Mutating a minibinder against an archaeal SWIM-type domain

The target is a SWIM-type domain-containing protein from a Nitrososphaeria archaeon.

Target sequence: MRMEERLRIKLIVDRNAVKRHIFLPSNIEVWTVVGDECDYLVNEKPLFCTCKDFYYLCLIKKRKRMCYHLKALSLAKRKGKYTTYYFNDEELNLFIKLIFSNLK

Starting binder: NSRAEREANRERAIEQLKEIIAKLEEEERRGEGSEEEQEKREIQILGAKSLLSILENGGVSEEFFDEFERLKERLR

Structure prediction before any mutation:
Amino acid sequence: MRMEERLRIKLIVDRNAVKRHIFLPSNIEVWTVVGDECDYLVNEKPLFCTCKDFYYLCLIKKRKRMCYHLKALSLAKRKGKYTTYYFNDEELNLFIKLIFSNLK
Amino acid sequence: NSRAEREANRERAIEQLKEIIAKLEEEERRGEGSEEEQEKREIQILGAKSLLSILENGGVSEEFFDEFERLKERLR
């Protein structure tokens, strides 16, 4: 599992699956990690990820401080290996619906 | 684009997010859905509340982060 996790983190970063979303002119910054079935909301302050590993292992069981998505976020930011998208603030409402409502 | 327009857009997003959270919390209280759907809803509520914190604090930019770290240093 540890070696598999390190490989998973590397693959996420190398594929530019870490995305930074900047909303202008407010300068709101939101980060996601692209997954196989959905995008995960990730944040360092407060520390959060919408994945099941974070929920069970970090919040409920408290066996880890960070899931591998959050570790990938940290690595991607240190290496500058992520994609930045720019949006107008008017697009915030749609973005929120896409992340949390599963609207299609 | 004015400061008032930026504030209005953020407030609108905050209000919508609060409505999403309230709807999800009502569904949680009613015990709606399968065990898998209930689990997903709990995660969505927590994620939405985290994003709400970001929106209410004016965003989480590198500038905000730097200010917060300077505050921690002063309190050390």

All structures here, and all verdicts on whether binding rises, falls or holds, are computed rather than measured.

Round 1. Do tyrosine in place of the binder's Ala13 and serine in place of its Ile54 leave binding intact?

Prediction: Yes, essentially untouched. In helix 1, Ala13 meets the target's Leu92; tyrosine also reaches Ile28 and Asp89 and hydrogen-bonds to the backbone of Asp89 and Glu90. In helix 2, serine only grazes the target's Asn43, where Ile54 rested. The binder shifts, and gains and losses may cancel. The starting design remains the baseline, the best so far, on which each round builds.

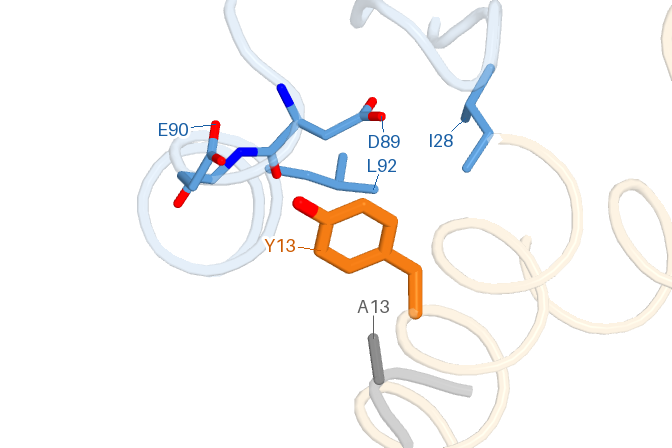
Tyrosine in place of Ala13 near the target's Ile28, Asp89, Glu90 and Leu92, with the old side chain gray, the new one orange and target residues blue. Each close-up shows one of several predicted models, with close polar atoms joined by dashes; the text follows the consensus of the predictions, so the two can differ.

Round 2. What do phenylalanines in place of the binder's Ala48 and Leu51 do to binding?

Prediction: They weaken it. Both original helix 2 residues lie against the target's Phe100, and Leu51 also meets Val30. The variant cannot be placed reliably. Two rings may overcrowd this hydrophobic patch, though either alone could be responsible.

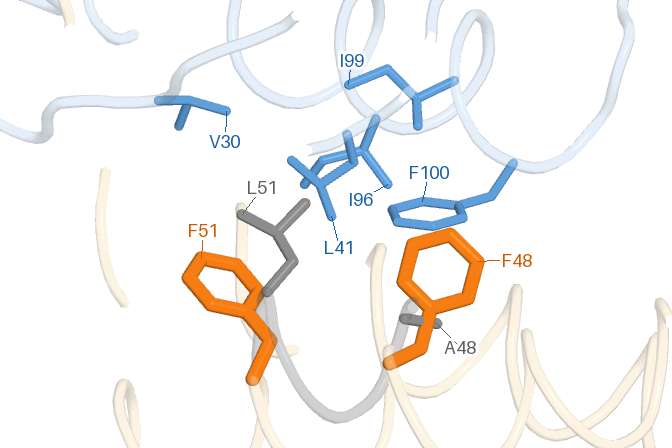
Phenylalanines in place of Ala48 and Leu51, overlaid on the baseline pose near the target's Val30, Ile96 and Phe100.

Round 3. Which direction does affinity move with histidine in place of the binder's Val60?

Prediction: Downward. The model finds no dependable binding position. Val60 sits in a loop without lasting target contact, so the contacts do not explain the loss.

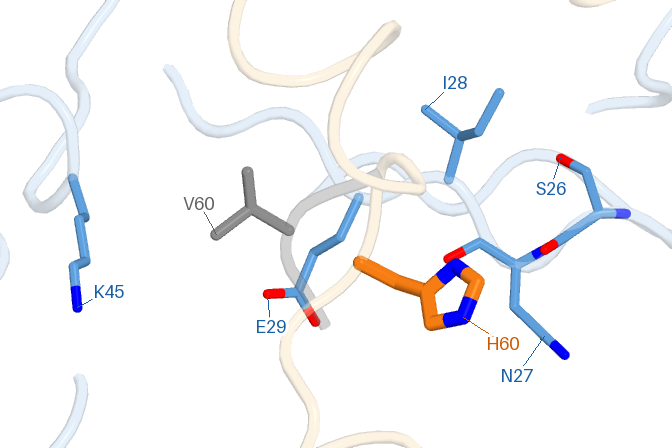
Histidine in place of Val60, with the target's Ser26, Ile28 and Lys45.

Round 4. Is complex formation favoured or disfavoured by serine in place of the binder's Glu42 and tyrosine in place of its Lys72?

Prediction: Neither; formation is about the same. Glu42 in helix 2 leans on and hydrogen-bonds to the target's Tyr55, which serine hardly reaches, suggesting that the bond is dispensable. Position 72 in helix 3 makes no steady contact with either side chain. Neither mutation is kept.

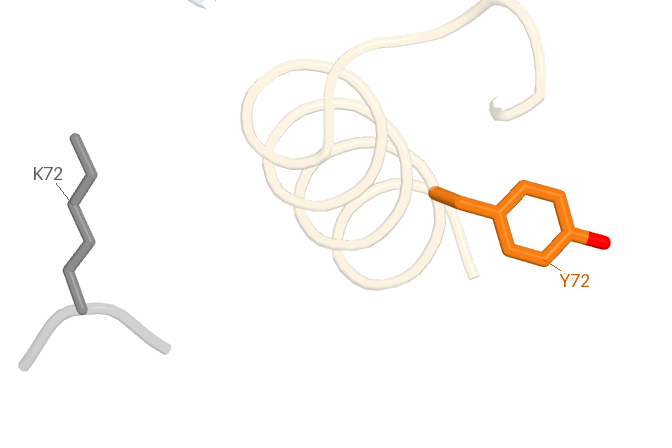
Tyrosine in place of Lys72, with no target residue near enough to show.

Round 5. Does alanine in place of the binder's Ile43 make the association less stable?

Prediction: Yes, it becomes less stable. Ile43 in helix 2 nestles against the target's Thr50, Lys52 and Tyr55. Alanine yields no trustworthy complex, perhaps because a methyl group cannot fill that space.

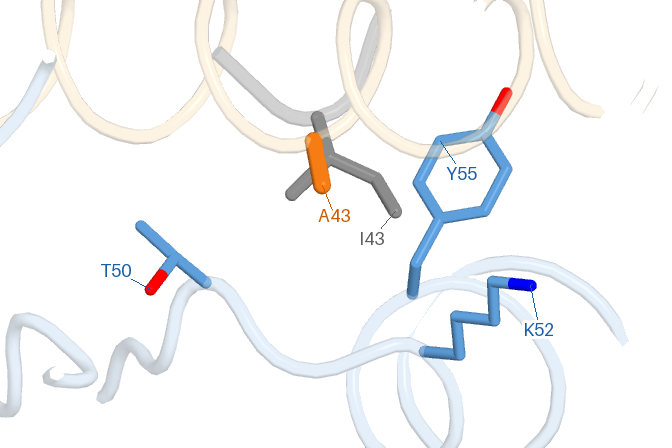
Alanine in place of Ile43, beside the target's Thr50, Lys52 and Tyr55.

Round 6. Does glutamate in place of the binder's Ile43 leave binding intact?

Prediction: No, it impairs binding, and the binder's placement is uncertain. Although the target's Lys52 offers a nearby positive charge, the site probably needs a nonpolar surface against Thr50 and Tyr55.

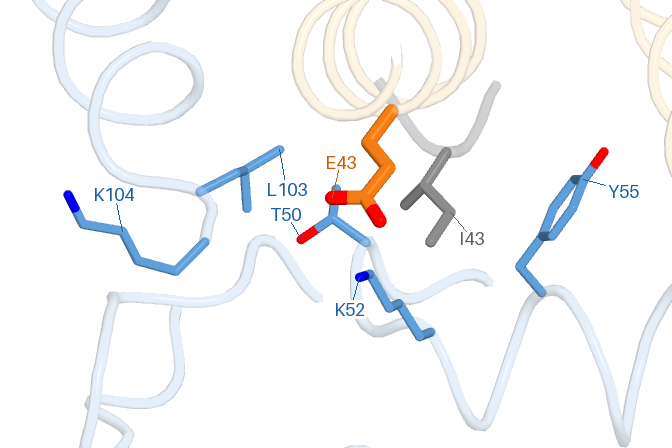
Glutamate in place of Ile43, among the target's Thr50, Lys52, Tyr55 and Leu103.

Round 7. What do glutamine in place of the binder's Asn9 and leucine in place of its Ala13 do to binding?

Prediction: They strengthen it greatly. Both extend helix 1's reach: Gln9 keeps the target's Asp89 and adds Pro25, while Leu13 keeps Leu92 and adds Ile28 and Asp89. The binder shifts, its Arg10 hydrogen-bonding to the target backbone at Ser26, and its Lys40 at Ser101 and Leu103. Those Lys40 bonds also appear in round 1, so they are unlikely to be the whole explanation. Fuller packing plausibly helps, but neither mutation can be credited alone. Both enter the baseline.

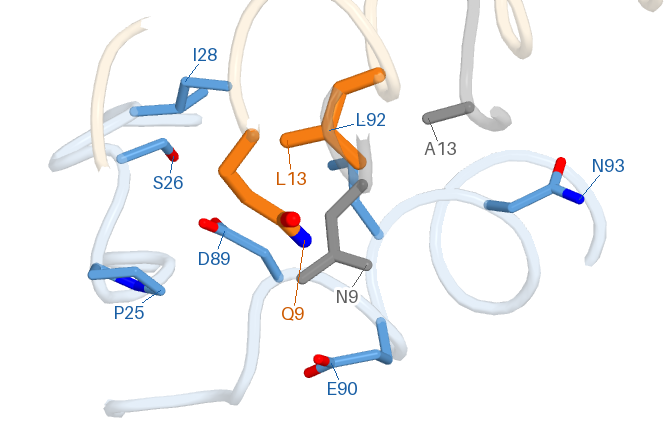
Glutamine in place of Asn9 and leucine in place of Ala13, with the target's Pro25, Ile28, Asp89 and Leu92.

Round 8. Which direction does affinity move with histidine in place of the binder's Glu39?

Prediction: Sharply downward. Like glutamate, histidine at this helix 2 position touches the target's Tyr55 and Tyr56 and hydrogen-bonds to Tyr56. Elsewhere, the Arg10–Ser26 and Lys40–Ser101 bonds and the Leu13–Ile28 contact between binder and target disappear. Losing a negative charge near the target's Lys52 may matter, although the binder's Glu36 now pairs with that lysine.

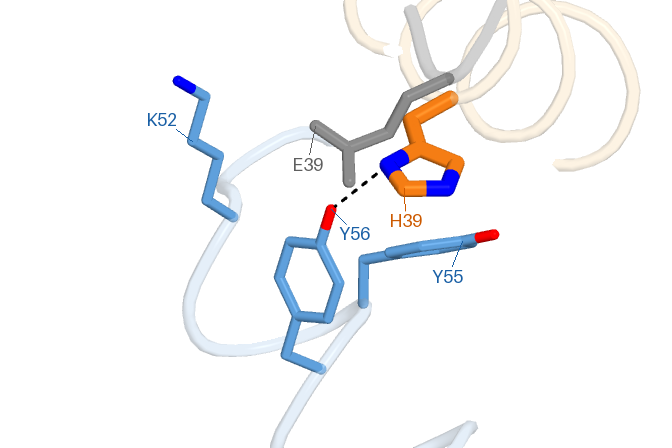
Histidine in place of Glu39, beside the target's Lys52, Tyr55 and Tyr56.

Round 9. Is complex formation favoured or disfavoured by alanine in place of the binder's Gly47?

Prediction: Favoured. Gly47, midway along helix 2, scarcely brushes the target's Leu41, Phe48 and Phe100. Alanine sets a methyl group against both phenylalanines, probably filling a small gap, and it also tends to stabilise helices. Ala47 joins the baseline.

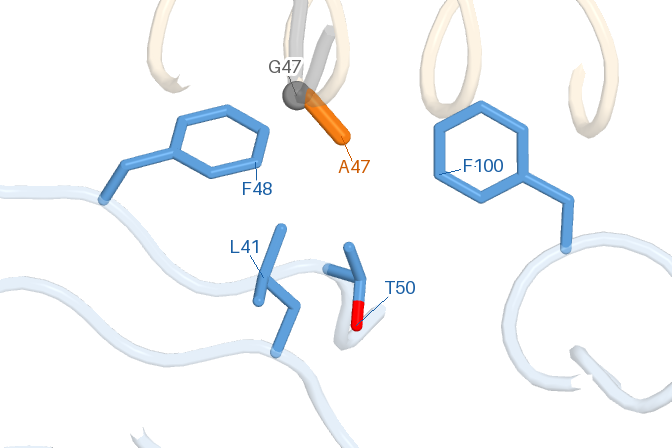
Alanine in place of Gly47, with the target's Leu41, Phe48, Thr50 and Phe100.

Round 10. Do histidine in place of the binder's Glu39 and aspartate in place of its Gln44 make the association less stable?

Prediction: Yes, much less stable, with no convincing complex. In the current baseline, Glu39 forms a salt bridge with the target's Lys52 alongside its tyrosine contacts. Gln44 in helix 2 rests on the target's Phe100 and hydrogen-bonds to its backbone. Histidine alone was already harmful, so aspartate's share cannot be read from this pair.

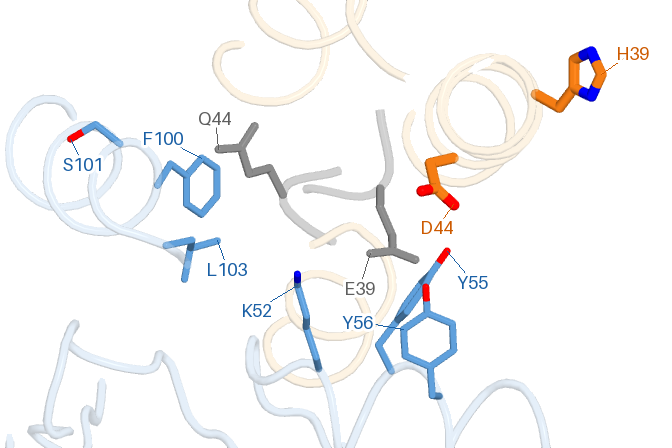
Histidine in place of Glu39 and aspartate in place of Gln44, overlaid on the baseline pose near the target's Lys52, Tyr56 and Phe100.

Round 11. Does leucine in place of the binder's Ile43 leave binding intact?

Prediction: No, it impairs binding severely, leaving no reliable fit. Leucine matches isoleucine in size and hydrophobicity but branches one carbon farther out. With alanine and glutamate also faring poorly, the site at the target's Thr50 and Tyr55 seems to select for shape.

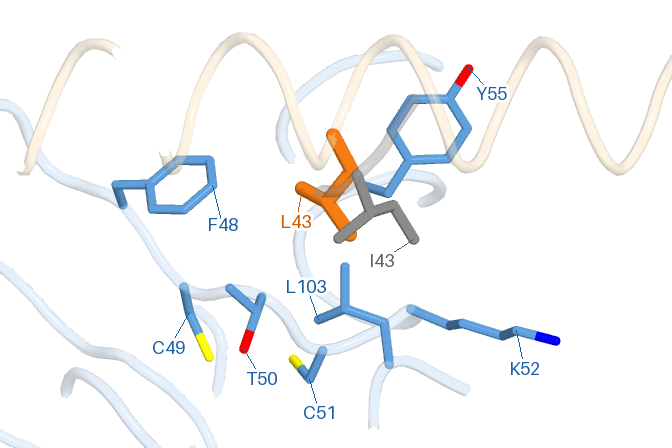
Leucine in place of Ile43, with the target's Phe48, Thr50, Lys52 and Tyr55.

Round 12. What does leucine in place of the binder's Ser50 do to binding?

Prediction: Nothing notable; binding holds steady. Ser50 in helix 2 hydrogen-bonds to the target's Asn43 and touches Phe48. Leucine gives up the bond but lies against Asn43, Pro46 and Phe48. The binder shifts, losing helix 1 contacts at the target's Pro25 and Ser26 while gaining others. The trade appears even, and Ser50 stays.

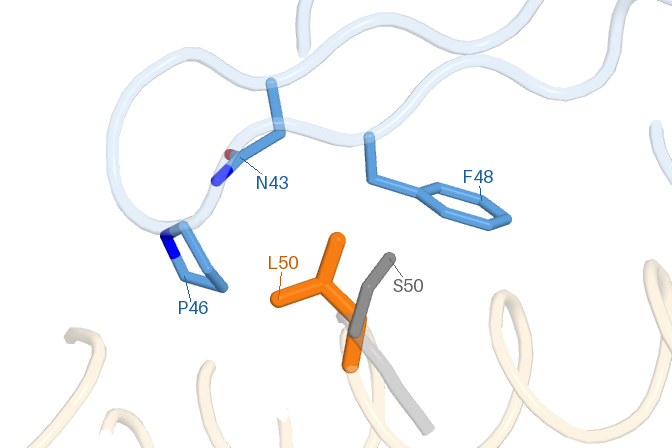
Leucine in place of Ser50, beside the target's Asn43, Pro46 and Phe48.

Round 13. Which direction does affinity move with histidine in place of the binder's Glu39 and glutamate in place of its Leu46?

Prediction: Steeply downward, and the bound arrangement is uncertain. Leu46 in helix 2 lies against the target's Phe48 and Tyr55, an unpromising setting for a charge. However, histidine removes the acid that pairs with the target's Lys52 and could account for the drop alone.

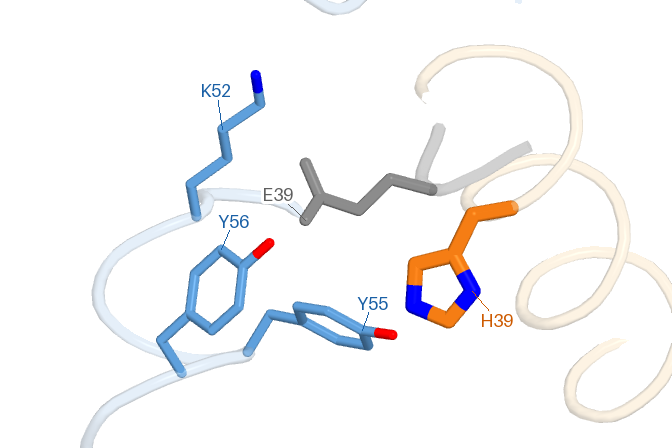
Histidine in place of Glu39, overlaid on the baseline pose near the target's Lys52, Tyr55 and Tyr56.

Round 14. Is complex formation favoured or disfavoured by methionine in place of the binder's Phe68?

Prediction: Favoured. Phe68 in helix 3 has no lasting target contact, whereas methionine reaches the target's Leu59. The binder's Phe64 also settles against the target's Phe48. A flexible hydrophobic chain may let this helix fit more closely than a rigid ring does. Met68 enters the baseline.

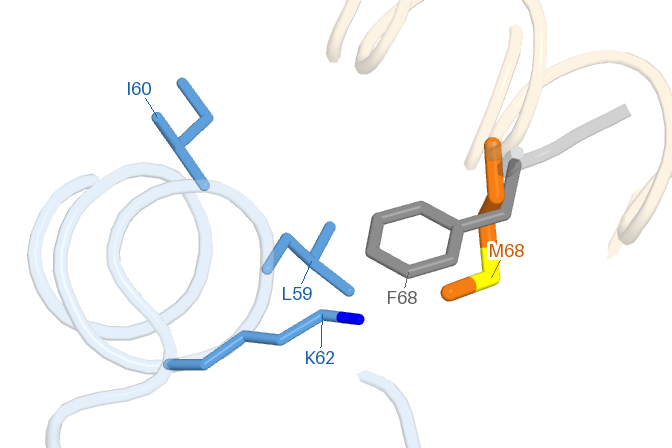
Methionine in place of Phe68, with the target's Leu59, Ile60 and Lys62.

Round 15. Does leucine in place of the binder's Ile43 make the association less stable on this updated baseline?

Prediction: Yes, far less stable. Isoleucine still meets the target's Thr50 and Tyr55, and leucine again gives no credible complex. The added helix 3 contacts evidently do not compensate.

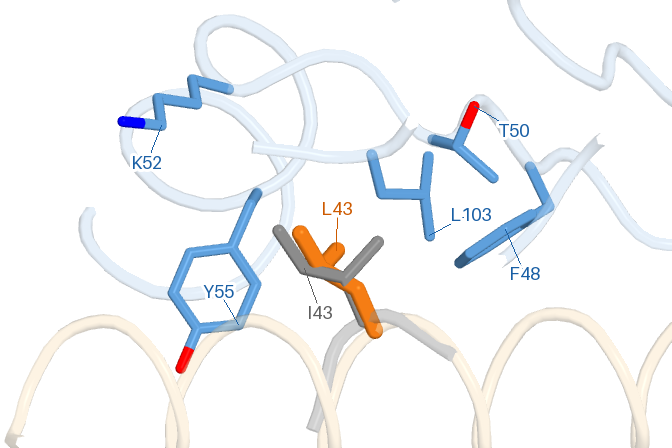
Leucine in place of Ile43, near the target's Thr50, Tyr55 and Leu103.

Round 16. Does serine in place of the binder's Phe65 leave binding intact?

Prediction: Yes, essentially untouched. Neither side chain at this helix 3 position steadily meets the target, which probably explains the tolerance. The baseline keeps Phe65.

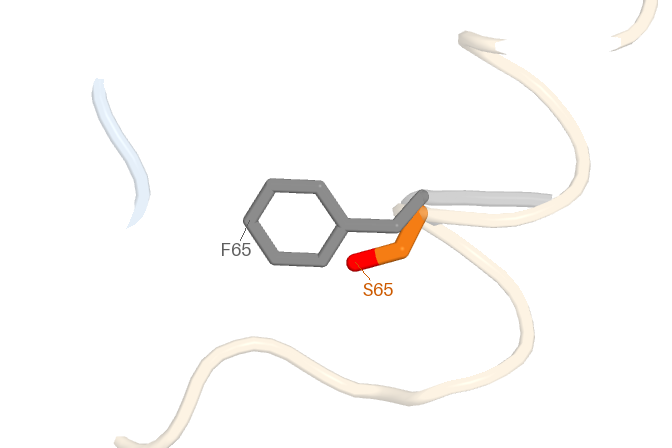
Serine in place of Phe65, with no target residue within drawing range.

Round 17. What does tyrosine in place of the binder's Phe64 do to binding?

Prediction: Little; binding holds steady. Either ring in helix 3 contacts the target's Pro46 and Phe48. Tyrosine adds a hydrogen bond to the target's Leu47 backbone, but the binder's Arg10 loses its bond to Ser26, perhaps offsetting the gain. Phe64 stays.

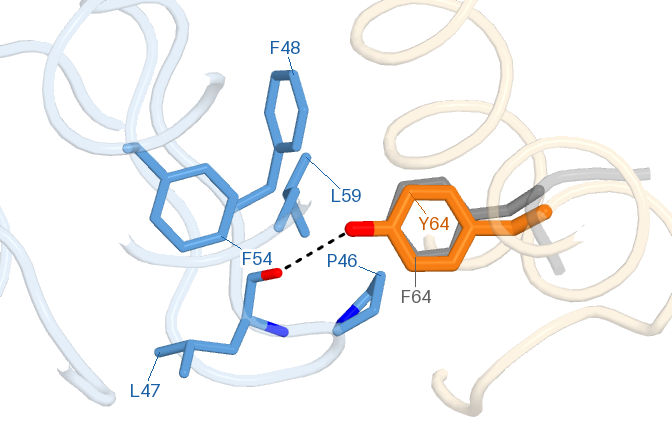
Tyrosine in place of Phe64, beside the target's Pro46, Leu47 and Phe48.

Round 18. Which direction does affinity move with aspartate in place of the binder's Gln44, on its own?

Prediction: Far downward, with no dependable placement. Glutamine's amide can donate a hydrogen bond to the backbone of the target's Phe100. Aspartate is shorter, cannot normally donate, and would probably bring a negative charge close to backbone carbonyl oxygens.

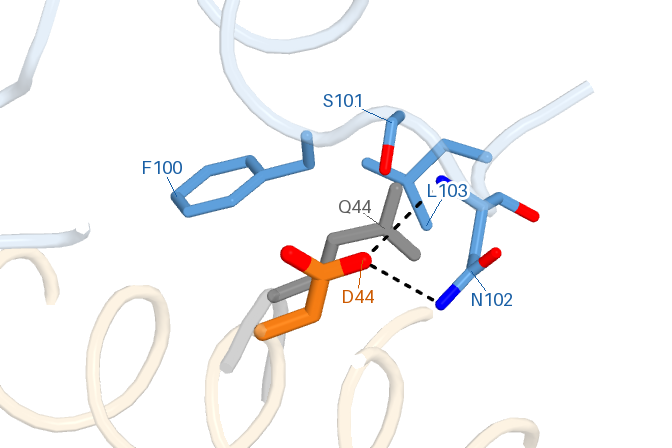
Aspartate in place of Gln44, with the target's Phe100, Ser101, Asn102 and Leu103.

Round 19. Is complex formation favoured or disfavoured by phenylalanine in place of the binder's Leu71?

Prediction: Neither; formation is about the same. Leu71 in helix 3 touches the target's Tyr55 and Ile60. Phenylalanine holds no steady contact, and the binder's Phe64 leaves the target's Phe48, so these contacts may contribute little individually. Leu71 stays.

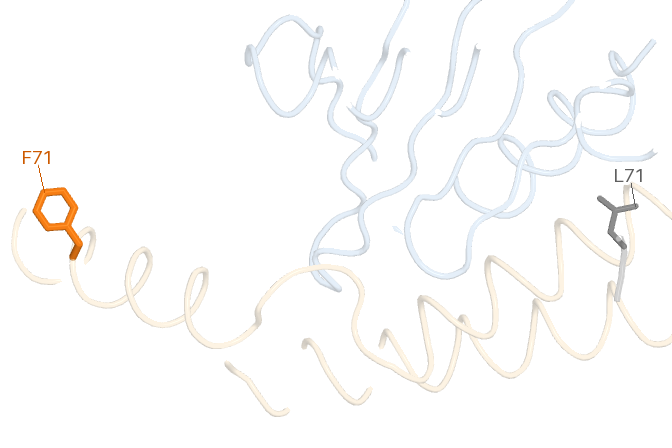
Phenylalanine in place of Leu71, with no target residue close enough to appear.

The best design overall is the baseline from round 14, carrying Gln9, Leu13, Ala47 and Met68. Its modelled interface is confident, and it is predicted to bind far better than the starting design.

Final binder: NSRAEREAQRERLIEQLKEIIAKLEEEERRGEGSEEEQEKREIQILAAKSLLSILENGGVSEEFFDEMERLKERLR

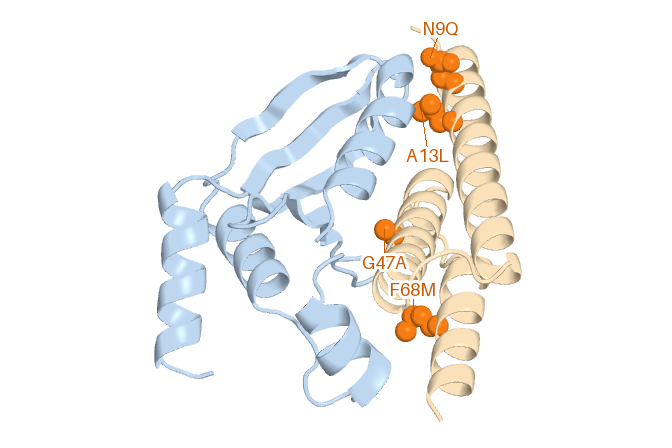
The final complex, with the target pale blue, the binder pale orange and the side chains that differ from the start as orange spheres.

What does this target want from a binder? The predictions favour an interface carried by helix 2. It needs isoleucine at 43 against the target's Thr50 and Tyr55, glutamate at 39 near Lys52 and Tyr56, glutamine at 44 for the Phe100 backbone, and alanine at 47 against Phe48 and Phe100. On the flanks, the predictions favour Gln9 and Leu13 together along the target's Pro25, Asp89 and Leu92, and methionine at 68 against Leu59.

They disfavour alanine, glutamate and even leucine at binder position 43, histidine at 39 or 60, aspartate at 44, and paired phenylalanines at 48 and 51. Positions 42, 50, 64, 65, 71 and 72 tolerate the mutations tried, without predicted gain. Overall, the predictions favour modest additions of well-fitted packing that leave the key polar contacts in place.